# Reshaping an antibody Fv against a zinc-binding protein

The surface covered by this antibody Fv was a patch of helices and adjoining loops on a zinc-binding protein, mixing charged side chains with small nonpolar ones. All structures and binding outcomes here were predicted by computer, with no affinity measurements behind them.

Target sequence, possibly a single domain: MIQRQDYRKLPIVYACSGCSSAAQTANYIALKLDRDGEAEMSCISGVGGNVAHLVNIARSGRPIIALDGCPLACTLHCLAQRRISADYHLQLHEHGVRKKYHADFDREQADRIAAEVALEARRLRTQEDSEKNVDSEPTDCRTSKSGQA

Starting Fv: VH: DVQLQESGPSLVKPSQTLSLTCSVTGDSISLHEASWIRKFPGNRLEYMGYVTPSGKIHYNPSLKSRISITRDTSKNQYYLDLNSVTTEDTATYYCANNIIGYWGQGTLVTVSA VL: DIVLTQSPATLSVTPGNSVSLSCRASQSIKRVLHWYQQKSHESPRLLIKYAYRRASGIPSRFRGRGRGTRFRLSINSVETEDFGMYFCQQGEDDPITFGGGTKLEIK

In silico complex, binder last:
């Protein structure tokens, strides 16, 4: 059975990848947003690697949330390689997330930050829904916007 | 919040190099890409090139033999050099933050003998 | 290079009426088309990104639509502050290119 069919209305979330607890916190938050229906997680590696389908999704015009675990901002850099800007960029180290090696991330801290990002995702979604009323083709259900991006 | 301001000479002689500076305040340029765009007297816009957050540079092929874009992250500035100018290079020059972002005020450069 | 053709070159309108500006691309640019406004003595200002998303602070009377090769910018109930130049820009393929502009002027 096909669940939720309107992923096109959600912001896209990208999270950096890496071995540190900060990078894993970013990934956890993105997954939680996806599982909670607040954003649709997509593959930052595909954007960085110039994989056409994934780049098209990133260039679909949907709002973009970028989560980075550290000041290197790898998620933001991957998007910039494809001339894509984030609508919301969060650097976790500025929100109390410490970078640790060989240690797991703080799940309770990650859950609190995820709740904050979810509010921003809803704000971006509400703005998107209002603007699409003019030019939207809500009945083009056979051809998703992700296939066109 | 983020502001860009172009500076440089308003008059350049033919065959010389046009050099412009874009000064950025309100955020670090190491996190953003920047573009140089020019507007000719007839309202035609031309995208000249951009520099990525990592410092990688991309030029419009029509200008590739004459253009140089650089940056200095310690000064939070971007630079444009355009070599061997002619009167056809008379335009208002803009820097912009992000490809589809916000533009500086612009600076008119006239190329005249 | 992807050519963007804007029409009409000049559009005269009485304030309070509505207008529609056209931008046509020489090949598909999907939805990667952006609209800018430039008033006299000002820098270009982003109005619409990705064909339909208004930039922050842009009034709702500005609406974008289209995909592929044909795009339009609508301005409902034009106000006196709306007169000026309008440019479309594509970001799908390098080099990034702009349309030739439409001048919106008072009738």

Numbering runs sequentially along each chain rather than following an antibody scheme, and every binder residue is marked VH or VL.

At the start, VH lay against target L76, A80 and R83. VL covered target N56, R59, G61 and P63, formed salt bridges with target R59, R83 and D87, and reached the C-terminal stretch from target E128 onward. Each trial was compared with the baseline, the best design up to that point.

## Trial 1

VH G101R + VL Y52S + VL I96V made the Fv more likely to bind, by the model, and became the baseline.

In CDR-L2, VL Y52 had only grazed target D135. The smaller serine hydrogen-bonded to target D129 and S130, and in a shifted pose VL R31 gained a salt bridge with target E131. VH R101 came within reach of target S85 to D87, while VL V96 eased away from target R83. The new polar contacts may have helped, but no change was tested alone.

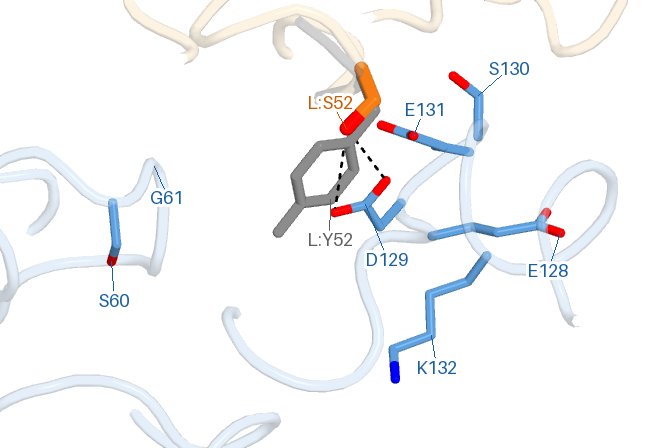
VL Y52S near target D129, S130 and E131, with the old side chain gray, the new one orange and target residues blue. The close-ups each come from a single predicted structure, whose polar contacts are dashed; the description keeps to bonds found in a majority of the models.

## Trial 2

VL S52R + VL R53N + VL E92S was predicted to be harmful, and the baseline stood.

VL R52 paired with target E131 but gave up the serine's hydrogen bonds. VL N53 lost the arginine's salt bridge to target D87, and VL S92, in CDR-L3, lost the glutamate's bridge to target R59. The new charge pair apparently did not repay those losses.

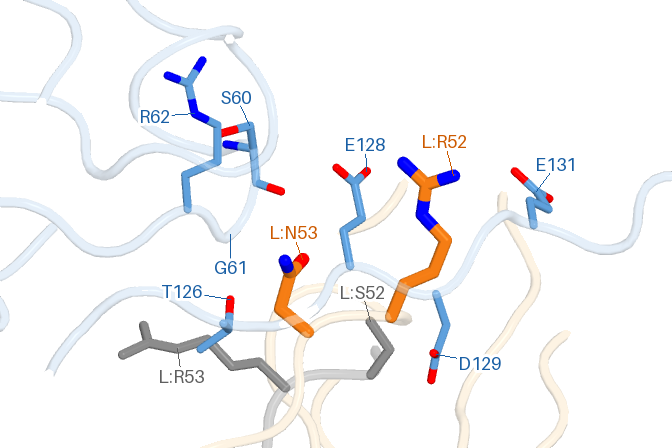
VL R53N and VL S52R beside target G61, D129 and E131.

## Trial 3

By the model, VH L31A + VL R31K + VL Y50W left the Fv less likely to bind, so it was set aside.

Shortening VH L31 in CDR-H1 removed its nonpolar contact with target L76, a plausible cost. VL K31 preserved the salt bridge to target E131, and VL W50 rested on target R59 and G61 as the tyrosine had. A backbone hydrogen bond from VL E92 to target R59 also disappeared.

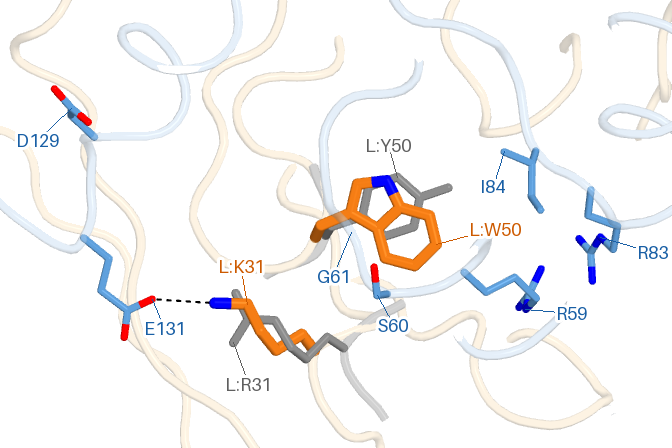
VL Y50W and VL R31K with target R59, G61 and E131.

## Trial 4

VH I99P + VL S52Y was predicted to be harmless but brought no gain, and was not kept.

In CDR-H3, VH I99 had lain along target R83 to S85, which proline only brushed. The restored VL Y52 traded the serine's hydrogen bonds for contact with target N133, and the pose moved. The contacts do not explain why these losses cost so little, but the result cautions against crediting VL S52 for trial 1.

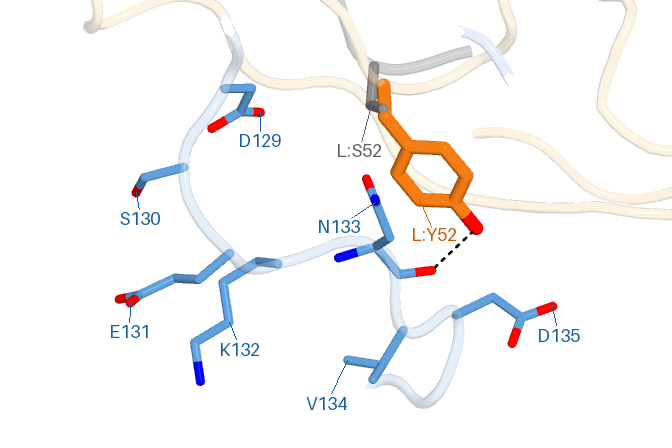
VL S52Y alongside target D129, S130 and N133.

## Trial 5

With VH Y50K + VL Y50H, the Fv was far less likely to bind, by the model, and both tyrosines were retained.

VH Y50 had leaned on target R83, and VL Y50 on target R59 and G61. The variant could not be placed reliably, so its contacts are unknown. Aromatic rings suit the flat end of an arginine; lysine could repel target R83, and histidine offers target R59 a smaller surface.

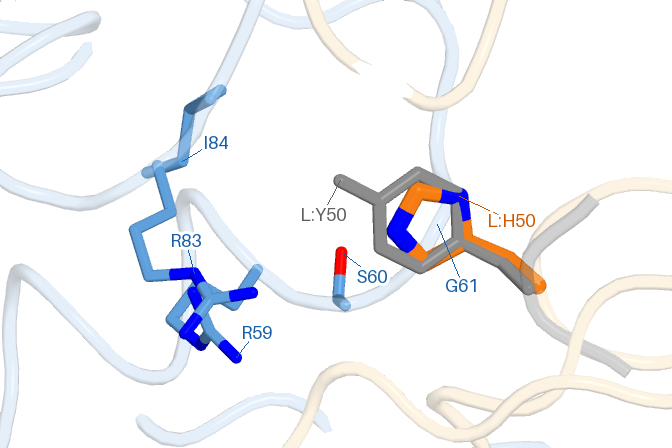
VL Y50H near target R59, S60 and G61.

## Trial 6

VH I99V + VL A55L was predicted to be helpful and gave the next baseline.

Valine kept the nonpolar contact with target R83 but drew back from target I84 and S85. VL position 55 had no lasting target contact as either alanine or leucine, and VL E92 lost a backbone hydrogen bond to target R59. The contacts do not account for this gain.

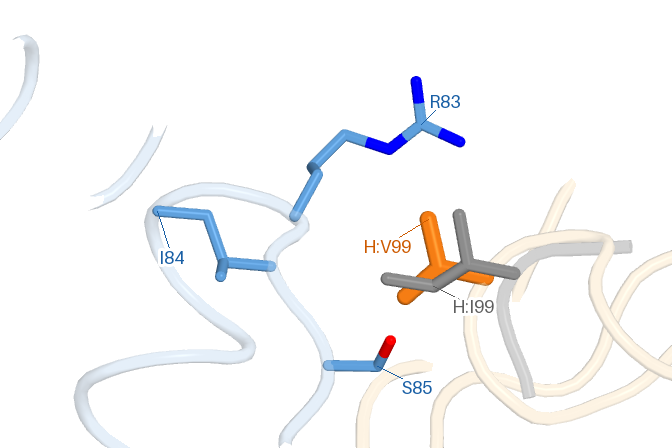
VH I99V beside target R83, I84 and S85.

## Trial 7

The combination VH E33I + VL R53T + VL E92Y was predicted to be harmful and was dropped.

VH I33, in CDR-H1, replaced a salt bridge to target R83 with nonpolar contact against target A80 and R83. VL T53 lost the bridge to target D87, and VL Y92 left target R59 for a backbone hydrogen bond with target R83. The pose shifted, and VH Y47 and VH V99 let go of target R83. Stripping acidic partners from both target arginines may have been the cost.

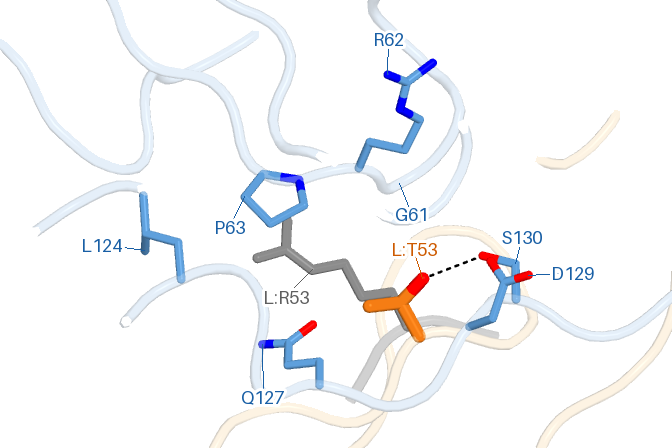
VL R53T near target G61, P63 and S130.

## Trial 8

VH V99E + VL Y50E + VL R53I was predicted to be severely harmful, leaving the baseline in place.

No trustworthy complex emerged. Glutamates near target R83 and R59 might seem complementary, but they replaced side chains that had covered those arginines, and burying a charge is costly unless it pairs well. Isoleucine also could not reproduce the bridge from VL R53 to target D87.

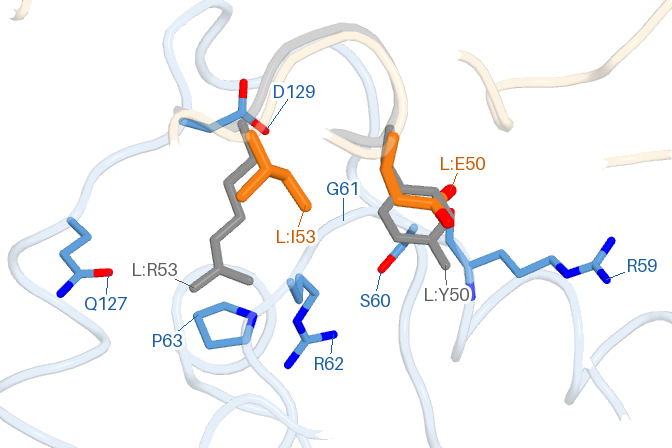
VL R53I and VL Y50E near target R59, G61 and P63, with the variant laid onto the earlier design's pose.

## Trial 9

After VH A34S + VL R53T, the Fv was about as likely to bind as before, by the model, and neither change was adopted.

VH position 34 stayed clear of the target. VL T53 kept a hydrogen bond to the backbone of target G61 while losing contact with target P63 and D87. That salt bridge therefore seemed dispensable here, perhaps because VL K49 had offered target D87 another partner from the start.

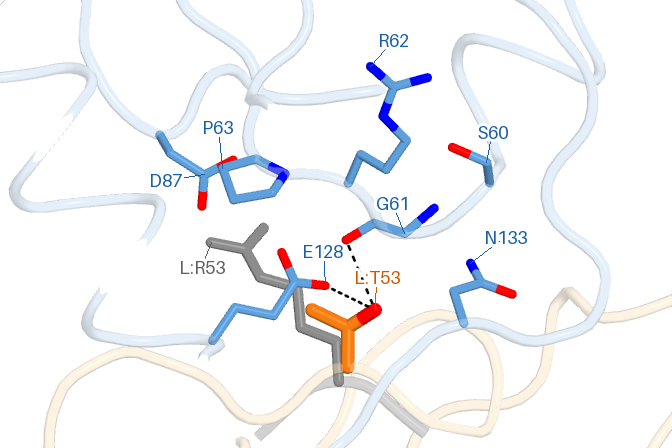
VL R53T with target G61, P63 and D87.

## Trial 10

The model made VH E33A + VH S54L + VL Y50Q far less likely to bind, and it was discarded.

The changes removed the salt bridge from VH E33 to target R83, put leucine near polar target H77 and Q81, and took away the ring covering target R59 to G61. With no dependable placement for the variant, weakened contact at both arginines is only a possible explanation.

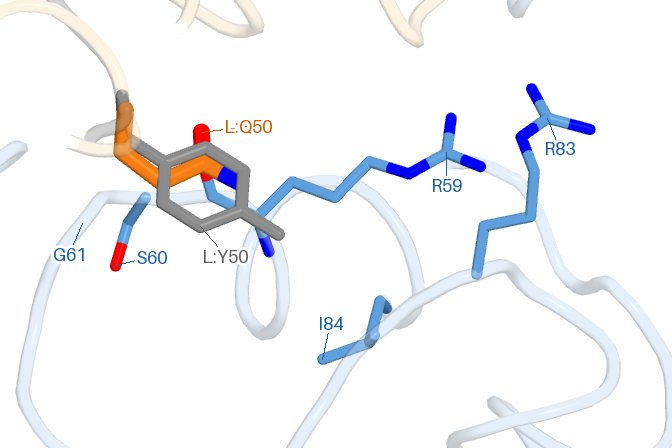
VL Y50Q next to target R59, S60 and G61.

## Trial 11

VL S52D + VL R53G + VL G91T was predicted to be harmless, though no better, so the baseline held.

VL D52 lost the hydrogen bonds to target D129 and S130, VL G53 lost the bridge to target D87, and VL T91 made no lasting contact. As the pose shifted, VH R101 paired with target D87, possibly compensating. Once more, the hold on the C-terminal stretch appeared expendable.

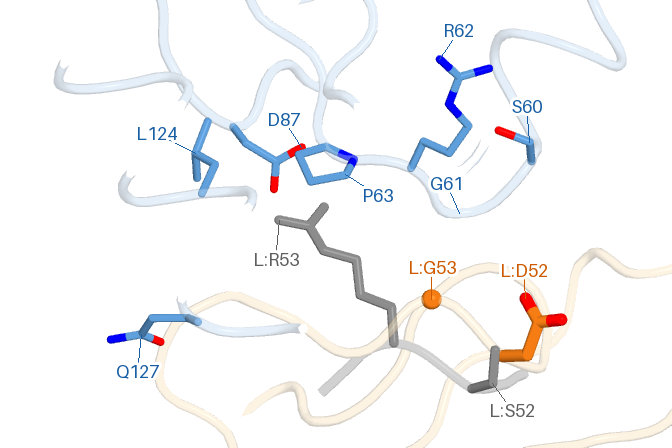
VL R53G and VL S52D near target S60, G61 and D87.

## Trial 12

VH E33I + VL R53N lowered the likelihood of binding, by the model, and was not carried forward.

VH I33 again lay against target A80 and R83, which lost its salt bridge to that position and its hydrogen bond from VH Y47. VL N53 held the backbone of target G61 but released target P63 and D87. Since trial 9 had tolerated a similar loss in VL, the missing acid at target R83 was the likelier problem.

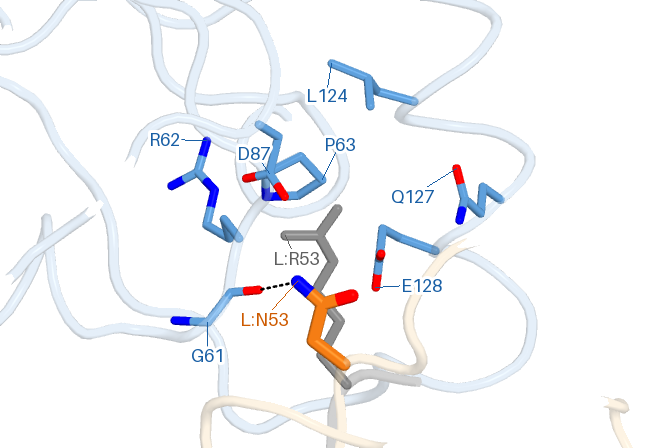
VL R53N beside target G61, P63 and D87.

## Trial 13

VH E33I + VH A34S + VH I100D was predicted to be helpful, and all three changes entered the baseline.

In CDR-H3, VH I100 had scarcely reached target R83; aspartate formed a salt bridge with it. VH I33 gave up its own bridge and covered target A80 and R83, while VH S34 stayed out of contact. VH V99 gained contact with target I84, VL K30 with target N56, and VL V96 with target R83, although VL S52 lost hydrogen bonds.

Unlike trials 7 and 12, this one supplied a replacement acid, suggesting that isoleucine suited the site when target R83 still had a charged partner. No variant isolated that effect.

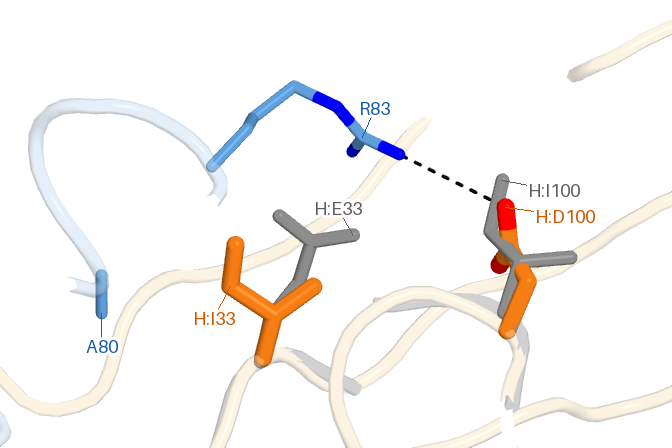
VH E33I and VH I100D with target A80 and R83.

## Trial 14

VH P53T + VL Y50E + VL E92D was predicted to be harmful, and the baseline was unchanged.

In CDR-H2, VH T53 hydrogen-bonded to target H77 but lost proline's contact with target A80. VL E50 formed a salt bridge with target R59 while uncovering target G61, and the shorter VL D92 no longer reached target R59. New polar contacts seemingly failed to offset the lost packing, which extended to target N56, R83 and I84.

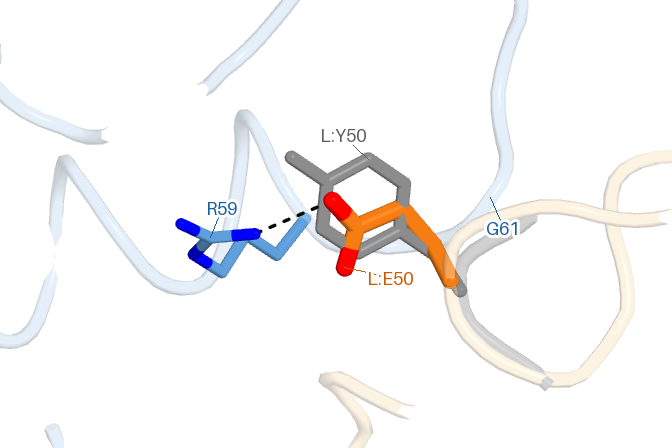
VL Y50E near target R59 and G61, with the old binder laid onto the new pose.

## Trial 15

By the model, the Fv carrying VH L31V + VH S54Y was less likely to bind, and it went no further.

VH V31 still met target L76 and added target H77. VH Y54 lay against target H77 and Q81 but lost the serine's hydrogen bond to the latter. That bond, or leucine's longer reach, may have been worth more than the added surface.

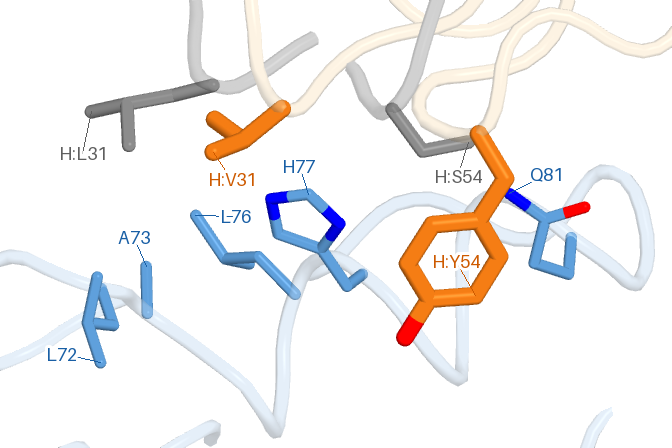
VH L31V and VH S54Y against target L76, H77 and Q81.

## Trial 16

VH I33E + VH D100G + VL R53T was predicted to be very harmful and was rejected.

The salt bridge to target R83 passed back to VH E33, which no longer covered target A80, and VH G100 made no lasting contact. VL T53 released target D87, which VH R101 took up. Contacts with target N56, R59 and I84 also faded. An acid near target R83 was apparently not enough; the surrounding packing, or glycine's flexibility in CDR-H3, may have mattered too.

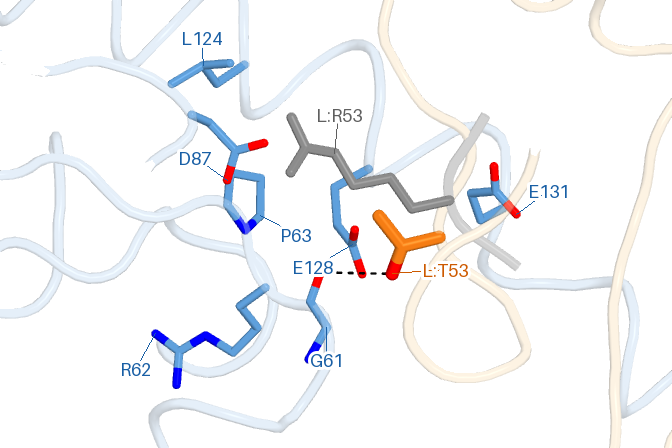
VL R53T among target G61, P63 and D87.

## Trial 17

VL R31I + VL Y50Q made binding less likely, by the model, so the baseline remained.

VL I31 settled against target S60, replacing the arginine's loose contacts. VL Q50 kept target G61 but lost target R59, as did VL V32 in the shifted pose. Uncovering that arginine plausibly contributed.

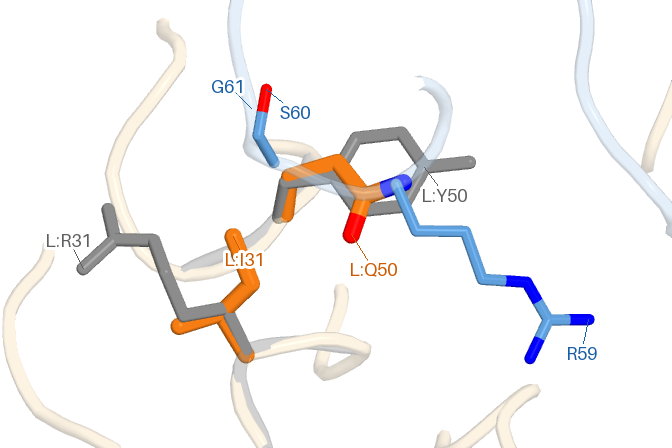
VL Y50Q and VL R31I near target R59, S60 and G61, with the old binder laid onto the new pose.

## The resulting Fv

The best design came from trial 13 and was far more likely to bind than the starting Fv, by the model, with a confidently predicted interface. It carried VH E33I + VH A34S + VH I99V + VH I100D + VH G101R + VL Y52S + VL A55L + VL I96V.

Final Fv: VH: DVQLQESGPSLVKPSQTLSLTCSVTGDSISLHISSWIRKFPGNRLEYMGYVTPSGKIHYNPSLKSRISITRDTSKNQYYLDLNSVTTEDTATYYCANNVDRYWGQGTLVTVSA VL: DIVLTQSPATLSVTPGNSVSLSCRASQSIKRVLHWYQQKSHESPRLLIKYASRRLSGIPSRFRGRGRGTRFRLSINSVETEDFGMYFCQQGEDDPVTFGGGTKLEIK

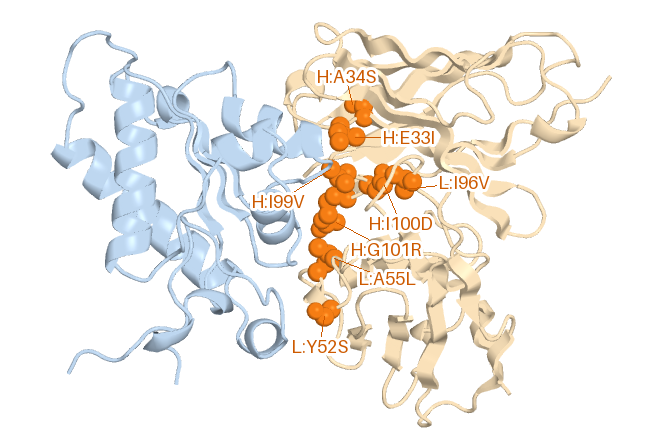
The final complex, with the target pale blue, the binder pale orange and side chains that differ from the start shown as orange spheres.

## What this target wants from a binder

The predictions favored enclosing two target arginines, each with an acid and close packing. Target R83 paired with VH D100, hydrogen-bonded to VH Y47, and was lined by VH I33, VH Y50, VH V99 and VL V96. Target R59 paired with VL E92 and was covered by VL Y50 and VL V32. Every variant that replaced VL Y50 or VL E92 fared worse, though always alongside other changes.

Along the neighboring helix, the favored design had nonpolar VH L31 against target L76, VH P53 against target H77 and A80, and a small hydrogen-bonding VH S54 at target Q81. Basic VL K49 and VL R53 met target D87, but VL R53 could sometimes be replaced without predicted loss, as could VL S52 with its C-terminal contacts.

The predictions argued against leaving either target arginine without an acid, putting lysine beside target R83, or trading the aromatic and nonpolar cover of these arginines for extra charge.